# Mutating a nanobody against an ATP-grasp protein

The target was an ATP-grasp domain-containing protein from Corynebacterium, possibly a single domain of it.

Target sequence: MNIEGTCPLPVKPGMTVNQATKACYDSELGADTYEEQFEGWVDIETLEPGDPGRKVVCCVEDGKCVTVEMKYMEAPITDTCYGVDLNRRPAETAQESTERIAKELQSQGIRTEINDFLILLPDQLVAIEVNECVAWFDPAHWSLEDFLDTSYLA

Starting nanobody, numbered sequentially along the chain: QVQLQESGGGLVQAGGSLRLTCALSERDDDISLLGWFRQPPGKEREFVASLWVSFGVTHYTDSVKGRFTISRDNAENTLYLQMNSLKTEDTAVYYCAASELAFPKSQSYFDYWGQGTQVTVSS

A model of the two together, with the target as the first chain:
């Protein structure tokens, strides 16, 4: 699929856990929920014939999906972001693949920031780890300043 | 479910070295990030170092850059922290941790934790 800032998944940033679970059932997807009092996640497996495996993990705060991560479980990746291929190249380091893809996005006029291995799209609140993950951040929860803060707390 | 077990802590003189080991009980393909944290006496637990599983990219807190090295042995399913040029301020309980999230914004988003190993650096 082609990713363009708006989360294309049945589960979206800002959904409650109940809404996310229902969206999975309405889309005929499985969902496992792991509850913690201040943190949690919803594990969703997308099963599409002929596609590489994708796993969706939601970071939950106060019963809401504040971040939706789509993790790629197999290569090659079939998804694009604004038409840009998200695969690493075999001869590239993580940083080289990151820089190449970020430059391609920038050449299309998309505001793009790089932090070592992360591509940040501040206008969309989207983060990309090449070959691994695309994440959508809920603008109702994350300020732009917090989204861009890559000082590592891990 | 993966379990983490630290070892290699102990008492060492300032300027010395230690190597911490974190054994993971099983391979877990859902883990995106491995890390080391520490809790100094009377202080909150703080980030030390992390390693991205896929590309092996590493990050360090400023106070340990150039002195500490995080590494991984895929065959042994083991994470390491090589600590050189130790200072008394490095005294802490050290924890290994793992996250299924690719973009954890805080340590509270790490799903799996070891029980910790004590490192004491004497002057």
């Amino acid at each position: 699929m082609n990713i363009e800032g708006t989360c294309p998944l049945p589960v979206k940033p800002g959904m409650t856990v109940n809404q996310a679970t229902k969206a999975c059932y309405d889309s005929e997807l499985g969902a496992d929920t792991y509850e913690e009092q201040f943190e949690g996640w919803v594990d969703i497996e997308t099963l599409e014939p002929g596609d590489p495996g994708r796993k969706v993990v939601c970071c939950v705060e106060d019963g809401k999906c504040v971040t939706v991560e789509m993790k790629y479980m197999e290569a090659p990746i079939t998804d694009t972001c604004y038409g840009v291929d998200l695969n690493r190249r075999p001869a590239e380091t993580a940083q080289e693949s990151t820089e190449r893809i970020a430059k391609e996005l920038q050449s299309q006029g998309i505001r793009t920031e790089i932090n070592d291995f992360l591509i940040l799209l501040p206008d969309q609140l989207v983060a990309i780890e090449v070959n691994e993950c695309v994440a959508w951040f809920d603008p109702a929860h994350w300020s732009l300043e917090d989204f861009l803060d890559t000082s590592y707390l891990a | 479910q993966v379990q983490l077990q630290e070892s290699g802590g102990g008492l060492v003189q300032a300027g010395g070295s230690l190597r911490l080991t974190c054994a993971l009980s099983e391979r877990d393909d859902d883990i995106s990030l491995l890390g080391w944290f520490r809790q100094p006496p009377g202080k909150e637990r703080e980030f030390v170092a992390s390693l991205w599983v896929s590309f092996g990219v590493t990050h360090y807190t400023d106070s340990v850059k150039g002195r500490f090295t995080i590494s991984r042995d895929n065959a042994e399913n083991t994470l390491y922290l090589q600590m050189n040029s130790l200072k008394t301020e490095d005294t802490a309980v050290y924890y290994c941790a793992a996250s299924e999230l690719a973009f954890p914004k805080s340590q509270s988003y790490f799903d799996y934790w070891g029980q910790g190993t004590q490192v004491t650096v004497s002057s």

All structures and binding outcomes here are predictions, with no experimental measurement behind them.

## Mutant 1: F103L and S108G

Both mutations lay in the binder's CDR3. Phe103 sat among the target's Glu69, Leu118, Ala127, Glu129, Cys133 and Ala135, with a backbone hydrogen bond to Glu69, while Ser108 only grazed target Glu39.

The modelled interaction got weaker, and the starting design remained the running best. The mutant could not be placed reliably on the target. Leucine may have filled the ring's space poorly, or glycine may have loosened the loop.

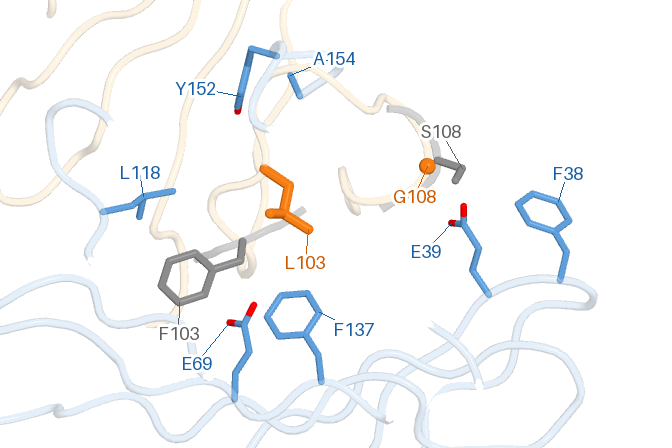
F103L and S108G overlaid on the earlier pose near target Glu39, Glu69 and Leu118, with old side chains gray, new ones orange and target residues blue. The close-ups each come from a single predicted structure, whose polar contacts are dashed; the discussion ignores those that don't recur across predictions.

## Mutant 2: F103Y and Q107L

Binder Phe103, in that largely nonpolar pocket, gained a hydroxyl. Gln107, which brushed target Leu153, became leucine.

The pair weakened the modelled interaction and was dropped. Again, no trustworthy pose emerged. Burying a hydroxyl can be costly, but the effect could not be separated from that of Q107L.

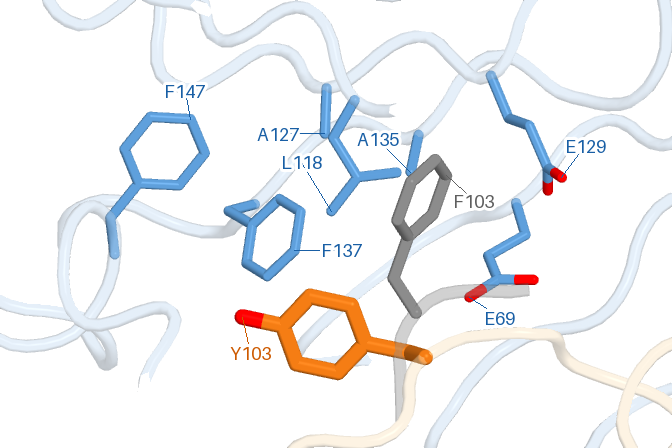
F103Y overlaid on the earlier pose, among target Glu69, Leu118, Ala127 and Glu129.

## Mutant 3: F110Y

The binder's Phe110, in CDR3, had no consistent contact with the target.

With tyrosine there, the modelled interaction became weaker, and the starting design stayed. The binding pose was uncertain, and the contacts offered no explanation.

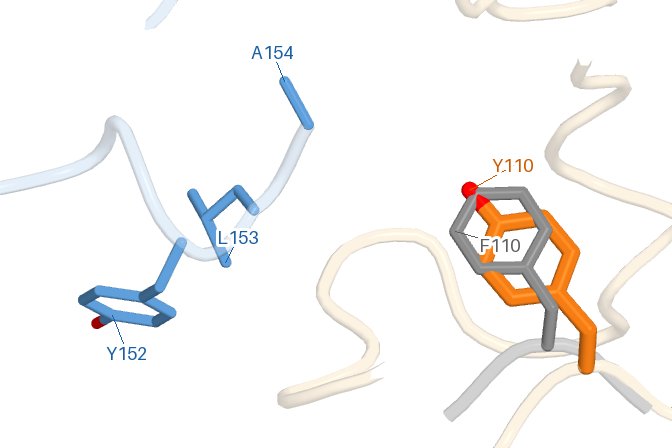
F110Y beside target Tyr152, Leu153 and Ala154.

## Mutant 4: D111N

Asp111, near the end of the binder's CDR3, made only glancing contact with target Trp41.

The modelled interaction got stronger, making this the running best. Asn111 rested against the target's Phe38 and Trp41, although binder Trp52 lost touch with target Glu129. Asparagine keeps aspartate's size without its charge, which probably suited an aromatic patch on an acid-rich target.

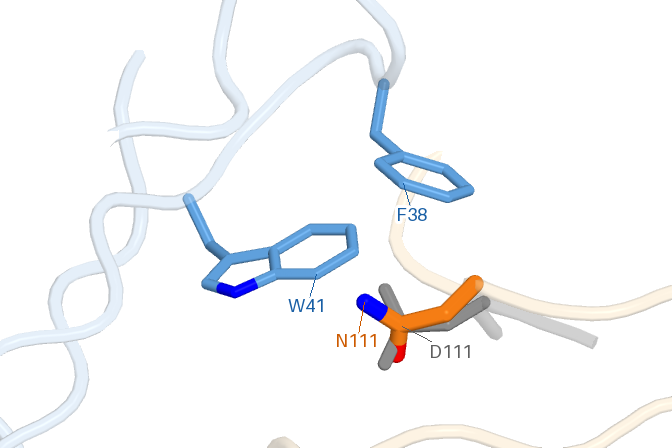
D111N with target Phe38 and Trp41.

## Mutant 5: F55L and P104E

In the binder's CDR2, Phe55 lay against target Arg88, Ala94, Phe117 and Val130. In CDR3, Pro104 just reached target Tyr152.

A much weaker modelled interaction followed, and neither mutation was kept. No dependable pose was found. Glutamate both removed proline's backbone restraint and added negative charge facing an acidic target, a plausible cause that was not isolated from F55L.

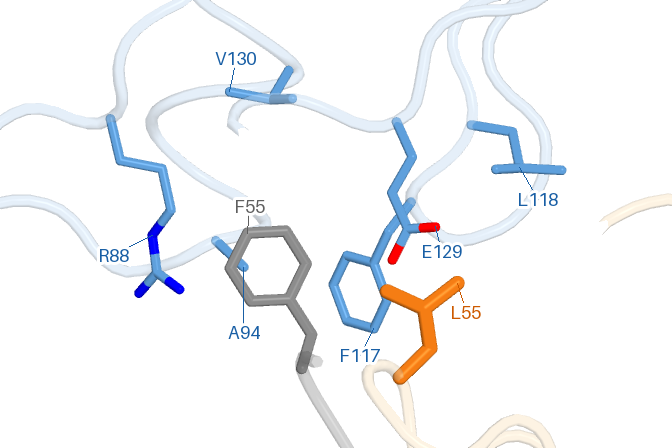
F55L near target Arg88, Ala94, Phe117 and Val130.

## Mutant 6: V57M and N111M

Methionine replaced both the binder's CDR2 Val57, which touched target Phe117, and Asn111, which touched target Phe38 and Trp41.

The modelled interaction was about as strong as before, so the running best stood. Met57 still met Phe117, and Met111 kept Trp41 but not Phe38. Binder Phe103 traded target Phe137 for Ile128, Glu129 and Cys133. The result fitted the idea that shedding the charge at 111 mattered more than having an amide there.

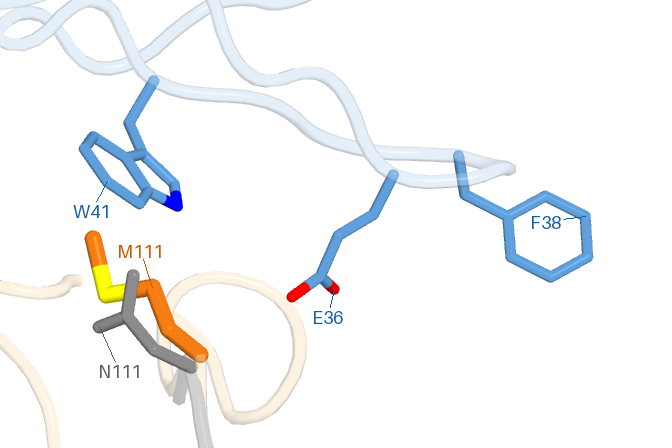
N111M with target Glu36, Phe38 and Trp41.

## Mutant 7: W52R

In the running best, the binder's CDR2 Trp52 leaned on target Phe117.

Arginine strengthened the modelled interaction and was carried forward. It lay along target Leu118 and Glu129 and formed a salt bridge with the latter. The pose shifted too: binder Phe103 reached target Ile128, Pro104 replaced Phe110 against target Leu153, and binder Asp30 and Glu100 were no longer close to target Asp43. Both the new charge pair and the reduced repulsion probably helped.

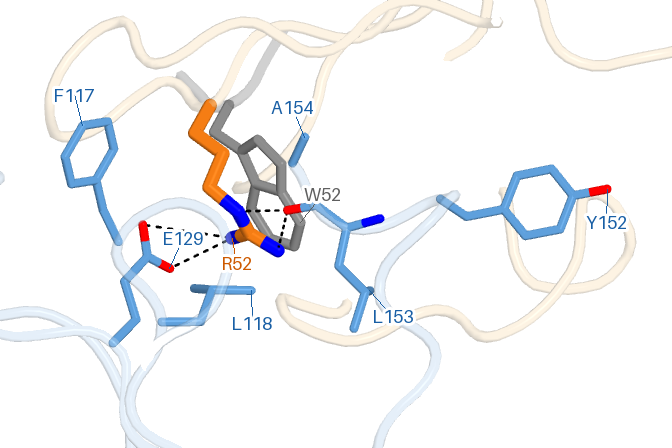
W52R with target Phe117, Leu118 and Glu129.

## Mutant 8: E100Y

The binder's Glu100, in CDR3, held target Lys71 through a backbone hydrogen bond.

The modelled interaction came out weaker, and glutamate stayed. Tyr100 kept that bond and added contact with target Trp41, but binder Arg52 lost target Leu118 and Phe103 lost target Ile128. The bulky ring may have gained its local contact at the expense of the fit elsewhere.

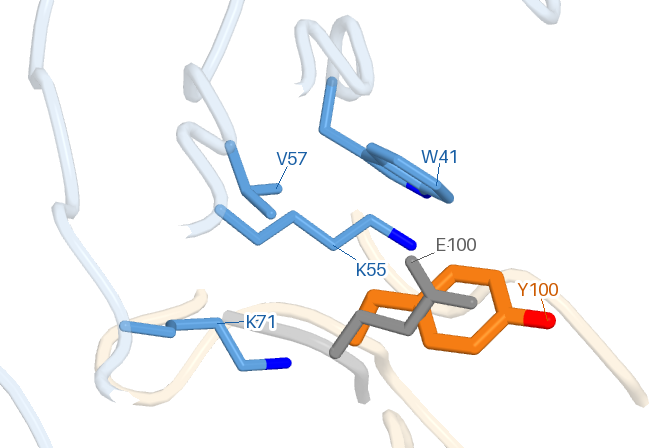
E100Y among target Trp41, Lys55, Val57 and Lys71.

## Mutant 9: D30M and L101A

Binder Asp30, in CDR1, formed a salt bridge with target Lys55 and a backbone hydrogen bond with Lys71. Leu101, in CDR3, covered target Val57, Cys59 and Glu69.

Together the mutations made the modelled interaction stronger, and both entered the running best. Met30 gave up the salt bridge but kept the backbone bond and stretched along the target's Lys55, Lys71 and Met73. Ala101 only skimmed leucine's former partners, while binder Glu100 gained target Trp41. Lysine's long hydrocarbon stem can suit a nonpolar neighbour, and alanine may have let the loop settle, but neither mutation was tested alone.

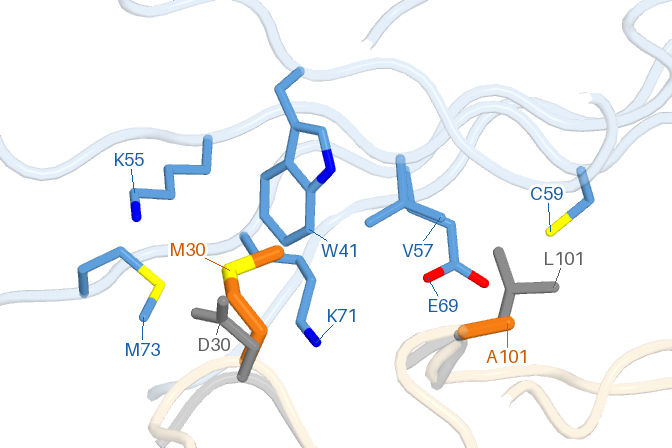
D30M and L101A with target Lys55, Val57, Cys59, Glu69, Lys71 and Met73.

## Mutant 10: S32N

Ser32, in the binder's CDR1, hydrogen-bonded to target Lys71.

Asparagine gave a weaker modelled interaction and was discarded. It also bonded to Lys71, so the contacts did not explain the loss. The site may simply prefer the smaller side chain.

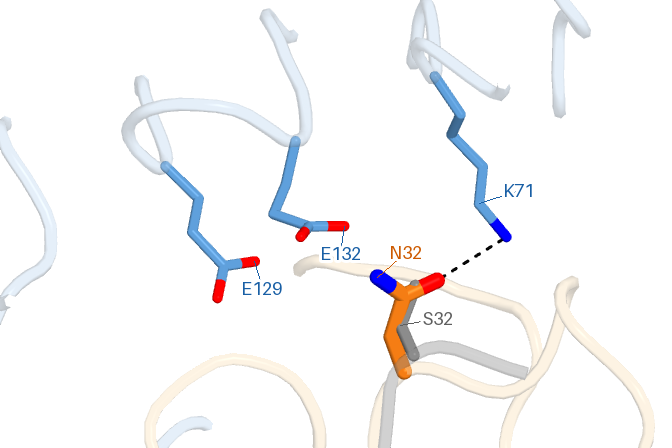
S32N near target Lys71, Glu129 and Glu132.

## Mutant 11: F55V

The ring of binder Phe55 now touched target Arg88, Ala94 and Val130.

The strength of the modelled interaction hardly changed, and the running best was retained. Val55 contacted target Phe117 instead, while binder Arg52 lost target Leu118 and Ala102 lost target Cys133. Despite its spread of contacts, the ring appeared dispensable.

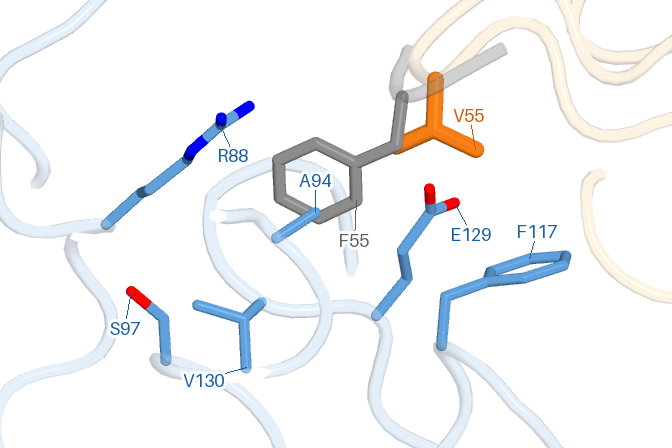
F55V with target Arg88, Ala94, Phe117 and Val130.

## Mutant 12: D29R

This mutation reversed the charge of the binder's CDR1 Asp29, which lay at the fringe of target Met73.

The modelled interaction stayed about level, and the mutation was not adopted. Arg29 lay more fully against Met73 but formed no salt bridge. A positive charge without an acidic partner seemed to offer little.

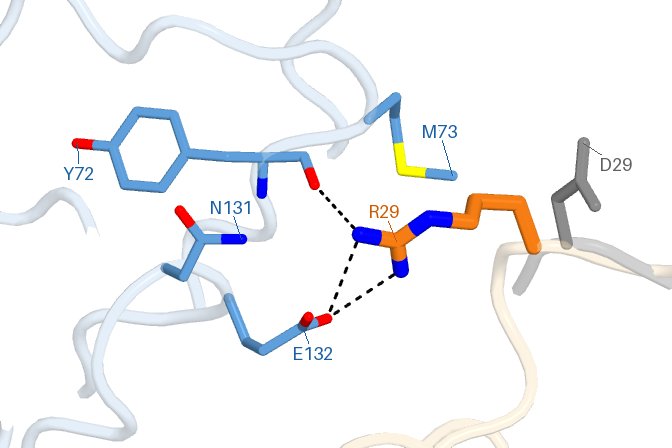
D29R near target Tyr72, Met73 and Glu132.

## Mutant 13: R52K and Y109F

Binder Arg52 touched target Leu118 and formed its salt bridge with Glu129. Tyr109, in CDR3, lay against target Cys59 and Glu61 and hydrogen-bonded to Glu61.

These conservative changes left the modelled interaction weaker, and both were set aside. Lys52 kept the salt bridge but lost Leu118. Phe109 touched target Gly40, Cys59 and Trp142 but had no hydroxyl to offer Glu61. Either loss could have been responsible, and a new contact between binder Lys105 and target Phe147 did not compensate.

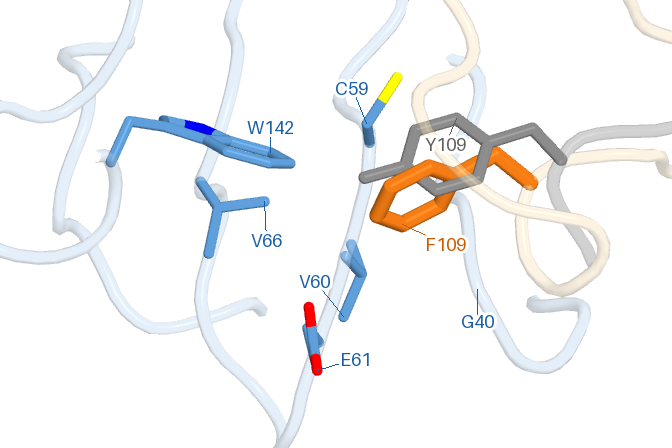
Y109F with target Gly40, Cys59, Glu61 and Trp142.

## Mutant 14: P104F

The binder's Pro104 made only light contact with target Tyr152.

The modelled interaction weakened, so proline remained. Phe104 pressed against target Tyr152 and Leu153, and target Trp41 gained binder Ala101 and Tyr109 as partners while losing Glu100. Binder Arg52 lost close packing with target Glu129, as did Ala102 with target Cys133. This rearrangement suggested that proline helped hold CDR3 in shape, consistent with mutant 5.

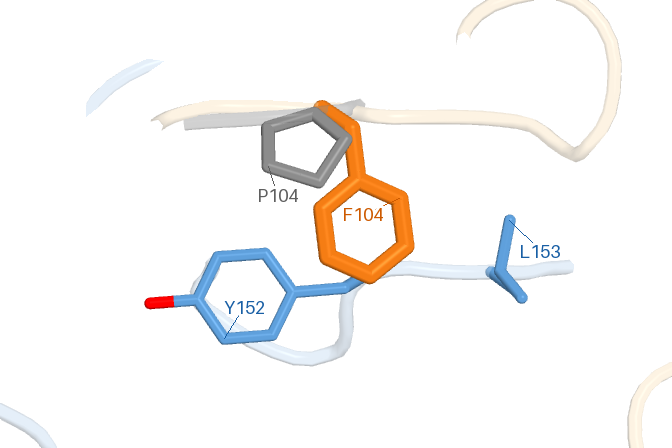
P104F beside target Tyr152 and Leu153.

## Mutant 15: A102I and F103N

Both binder residues made backbone hydrogen bonds to target Glu69. Ala102 also touched target Cys133, and Phe103 filled the pocket lined by Leu118, Ala127, Ile128, Cys133, Ala135 and Phe137.

The result was a weaker modelled interaction, and the pair was rejected. Ile102 kept its backbone bond and reached target Glu69, Leu118, Cys133 and Phe137, but Asn103 lost its bond and retained only Phe137. A small polar residue probably left the pocket poorly filled, although isoleucine's own effect was unresolved.

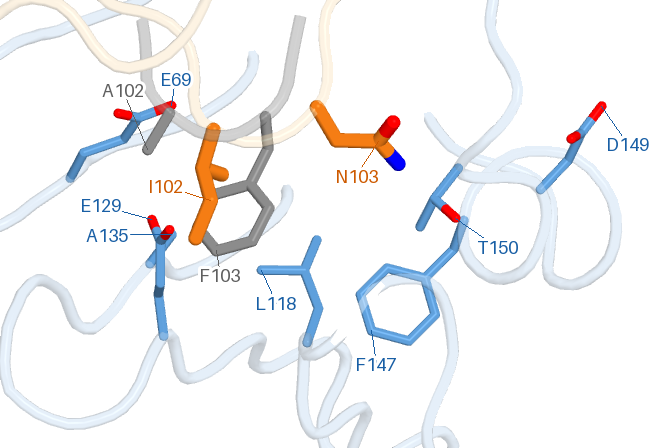
A102I and F103N with target Glu69, Leu118, Glu129 and Ala135.

## Mutant 16: F103Y

Tyrosine was now the only change, replacing binder Phe103 in the pocket between target Leu118 and Phe137.

On its own it made the modelled interaction weaker, and phenylalanine stayed. Tyr103 kept the backbone bond to target Glu69 and gained a hydrogen bond to the backbone of Glu129, but lost Ile128 and Phe137. Binder Arg52 also lost close packing with target Leu118 and Glu129. Accommodating the hydroxyl apparently cost more than its bond repaid.

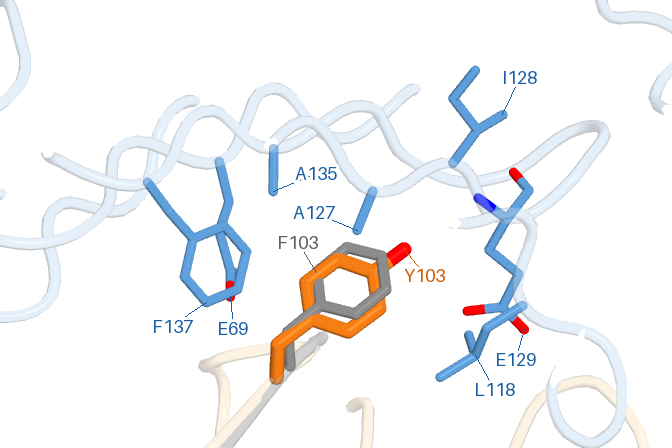
F103Y among target Glu69, Leu118, Ile128, Glu129 and Phe137.

## Mutant 17: F55T and Y109H

Binder Phe55 contacted target Arg88, Ala94 and Val130. Tyr109 touched target Cys59 and hydrogen-bonded to Glu61.

The modelled interaction grew stronger, and this mutant became the running best. Thr55 met target Phe117, as valine had. His109 reached target Gly40 and Trp142, as phenylalanine had, while keeping Cys59 and the Glu61 bond. Binder His59 gained a hydrogen bond to target Asp116, though Glu100 lost target Trp41 and Phe103 packed less against target Glu69. Histidine's combination of ring and hydrogen bonding may explain the gain, but threonine could share the credit.

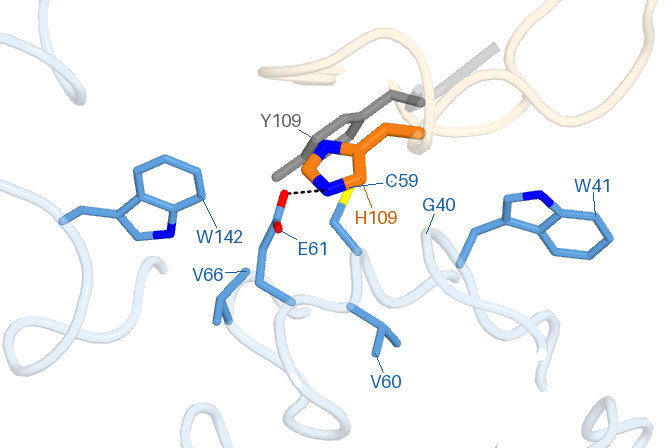
Y109H with target Gly40, Cys59, Glu61 and Trp142.

## What this target wants from a binder

Mutant 17 was the best design overall, carrying D30M, W52R, F55T, L101A, Y109H and D111N. Its modelled interaction was far stronger than the starting design's, and its interface was predicted with confidence.

Final sequence: QVQLQESGGGLVQAGGSLRLTCALSERDDMISLLGWFRQPPGKEREFVASLRVSTGVTHYTDSVKGRFTISRDNAENTLYLQMNSLKTEDTAVYYCAASEAAFPKSQSHFNYWGQGTQVTVSS

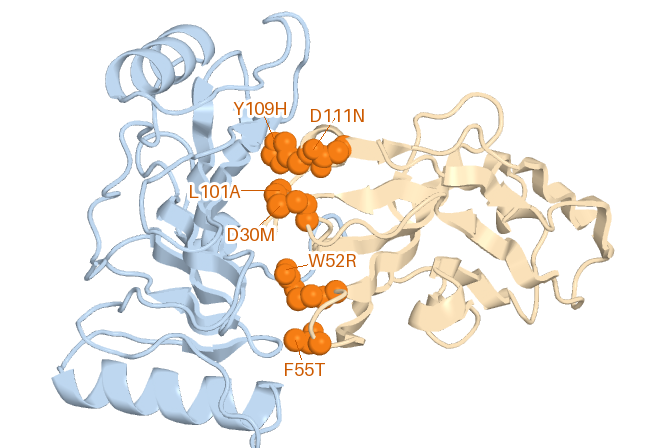
The final complex, with the target pale blue, the binder pale orange and side chains that differ from the start as orange spheres.

The predictions favored a CDR3 anchored by Phe103 in the target pocket formed by Leu118, Ala127, Ile128, Ala135 and Phe137. Backbone hydrogen bonds from binder positions 102 and 103 held target Glu69, and Pro104 probably maintained the loop's shape. Binder Lys105, never varied, lay against target Phe137 and Trp142 and bonded to the backbone of Asp146, Phe147 and Asp149.

Around this anchor, they favored partners for the target's acids: arginine at binder position 52 for Glu129, and a hydrogen-bonding ring at 109 for Glu61. They also favored an uncharged residue at 111 beside target Trp41 and serine at 32 for target Lys71. Methionine at 30 with alanine at 101 was supported only as a pair, and position 55 could accept a small branched side chain against target Phe117.

The predictions argued against replacing Phe103 or Pro104, and against tyrosine at 100 or 110. Extra contact at the mutated residue was not enough when the fit loosened elsewhere.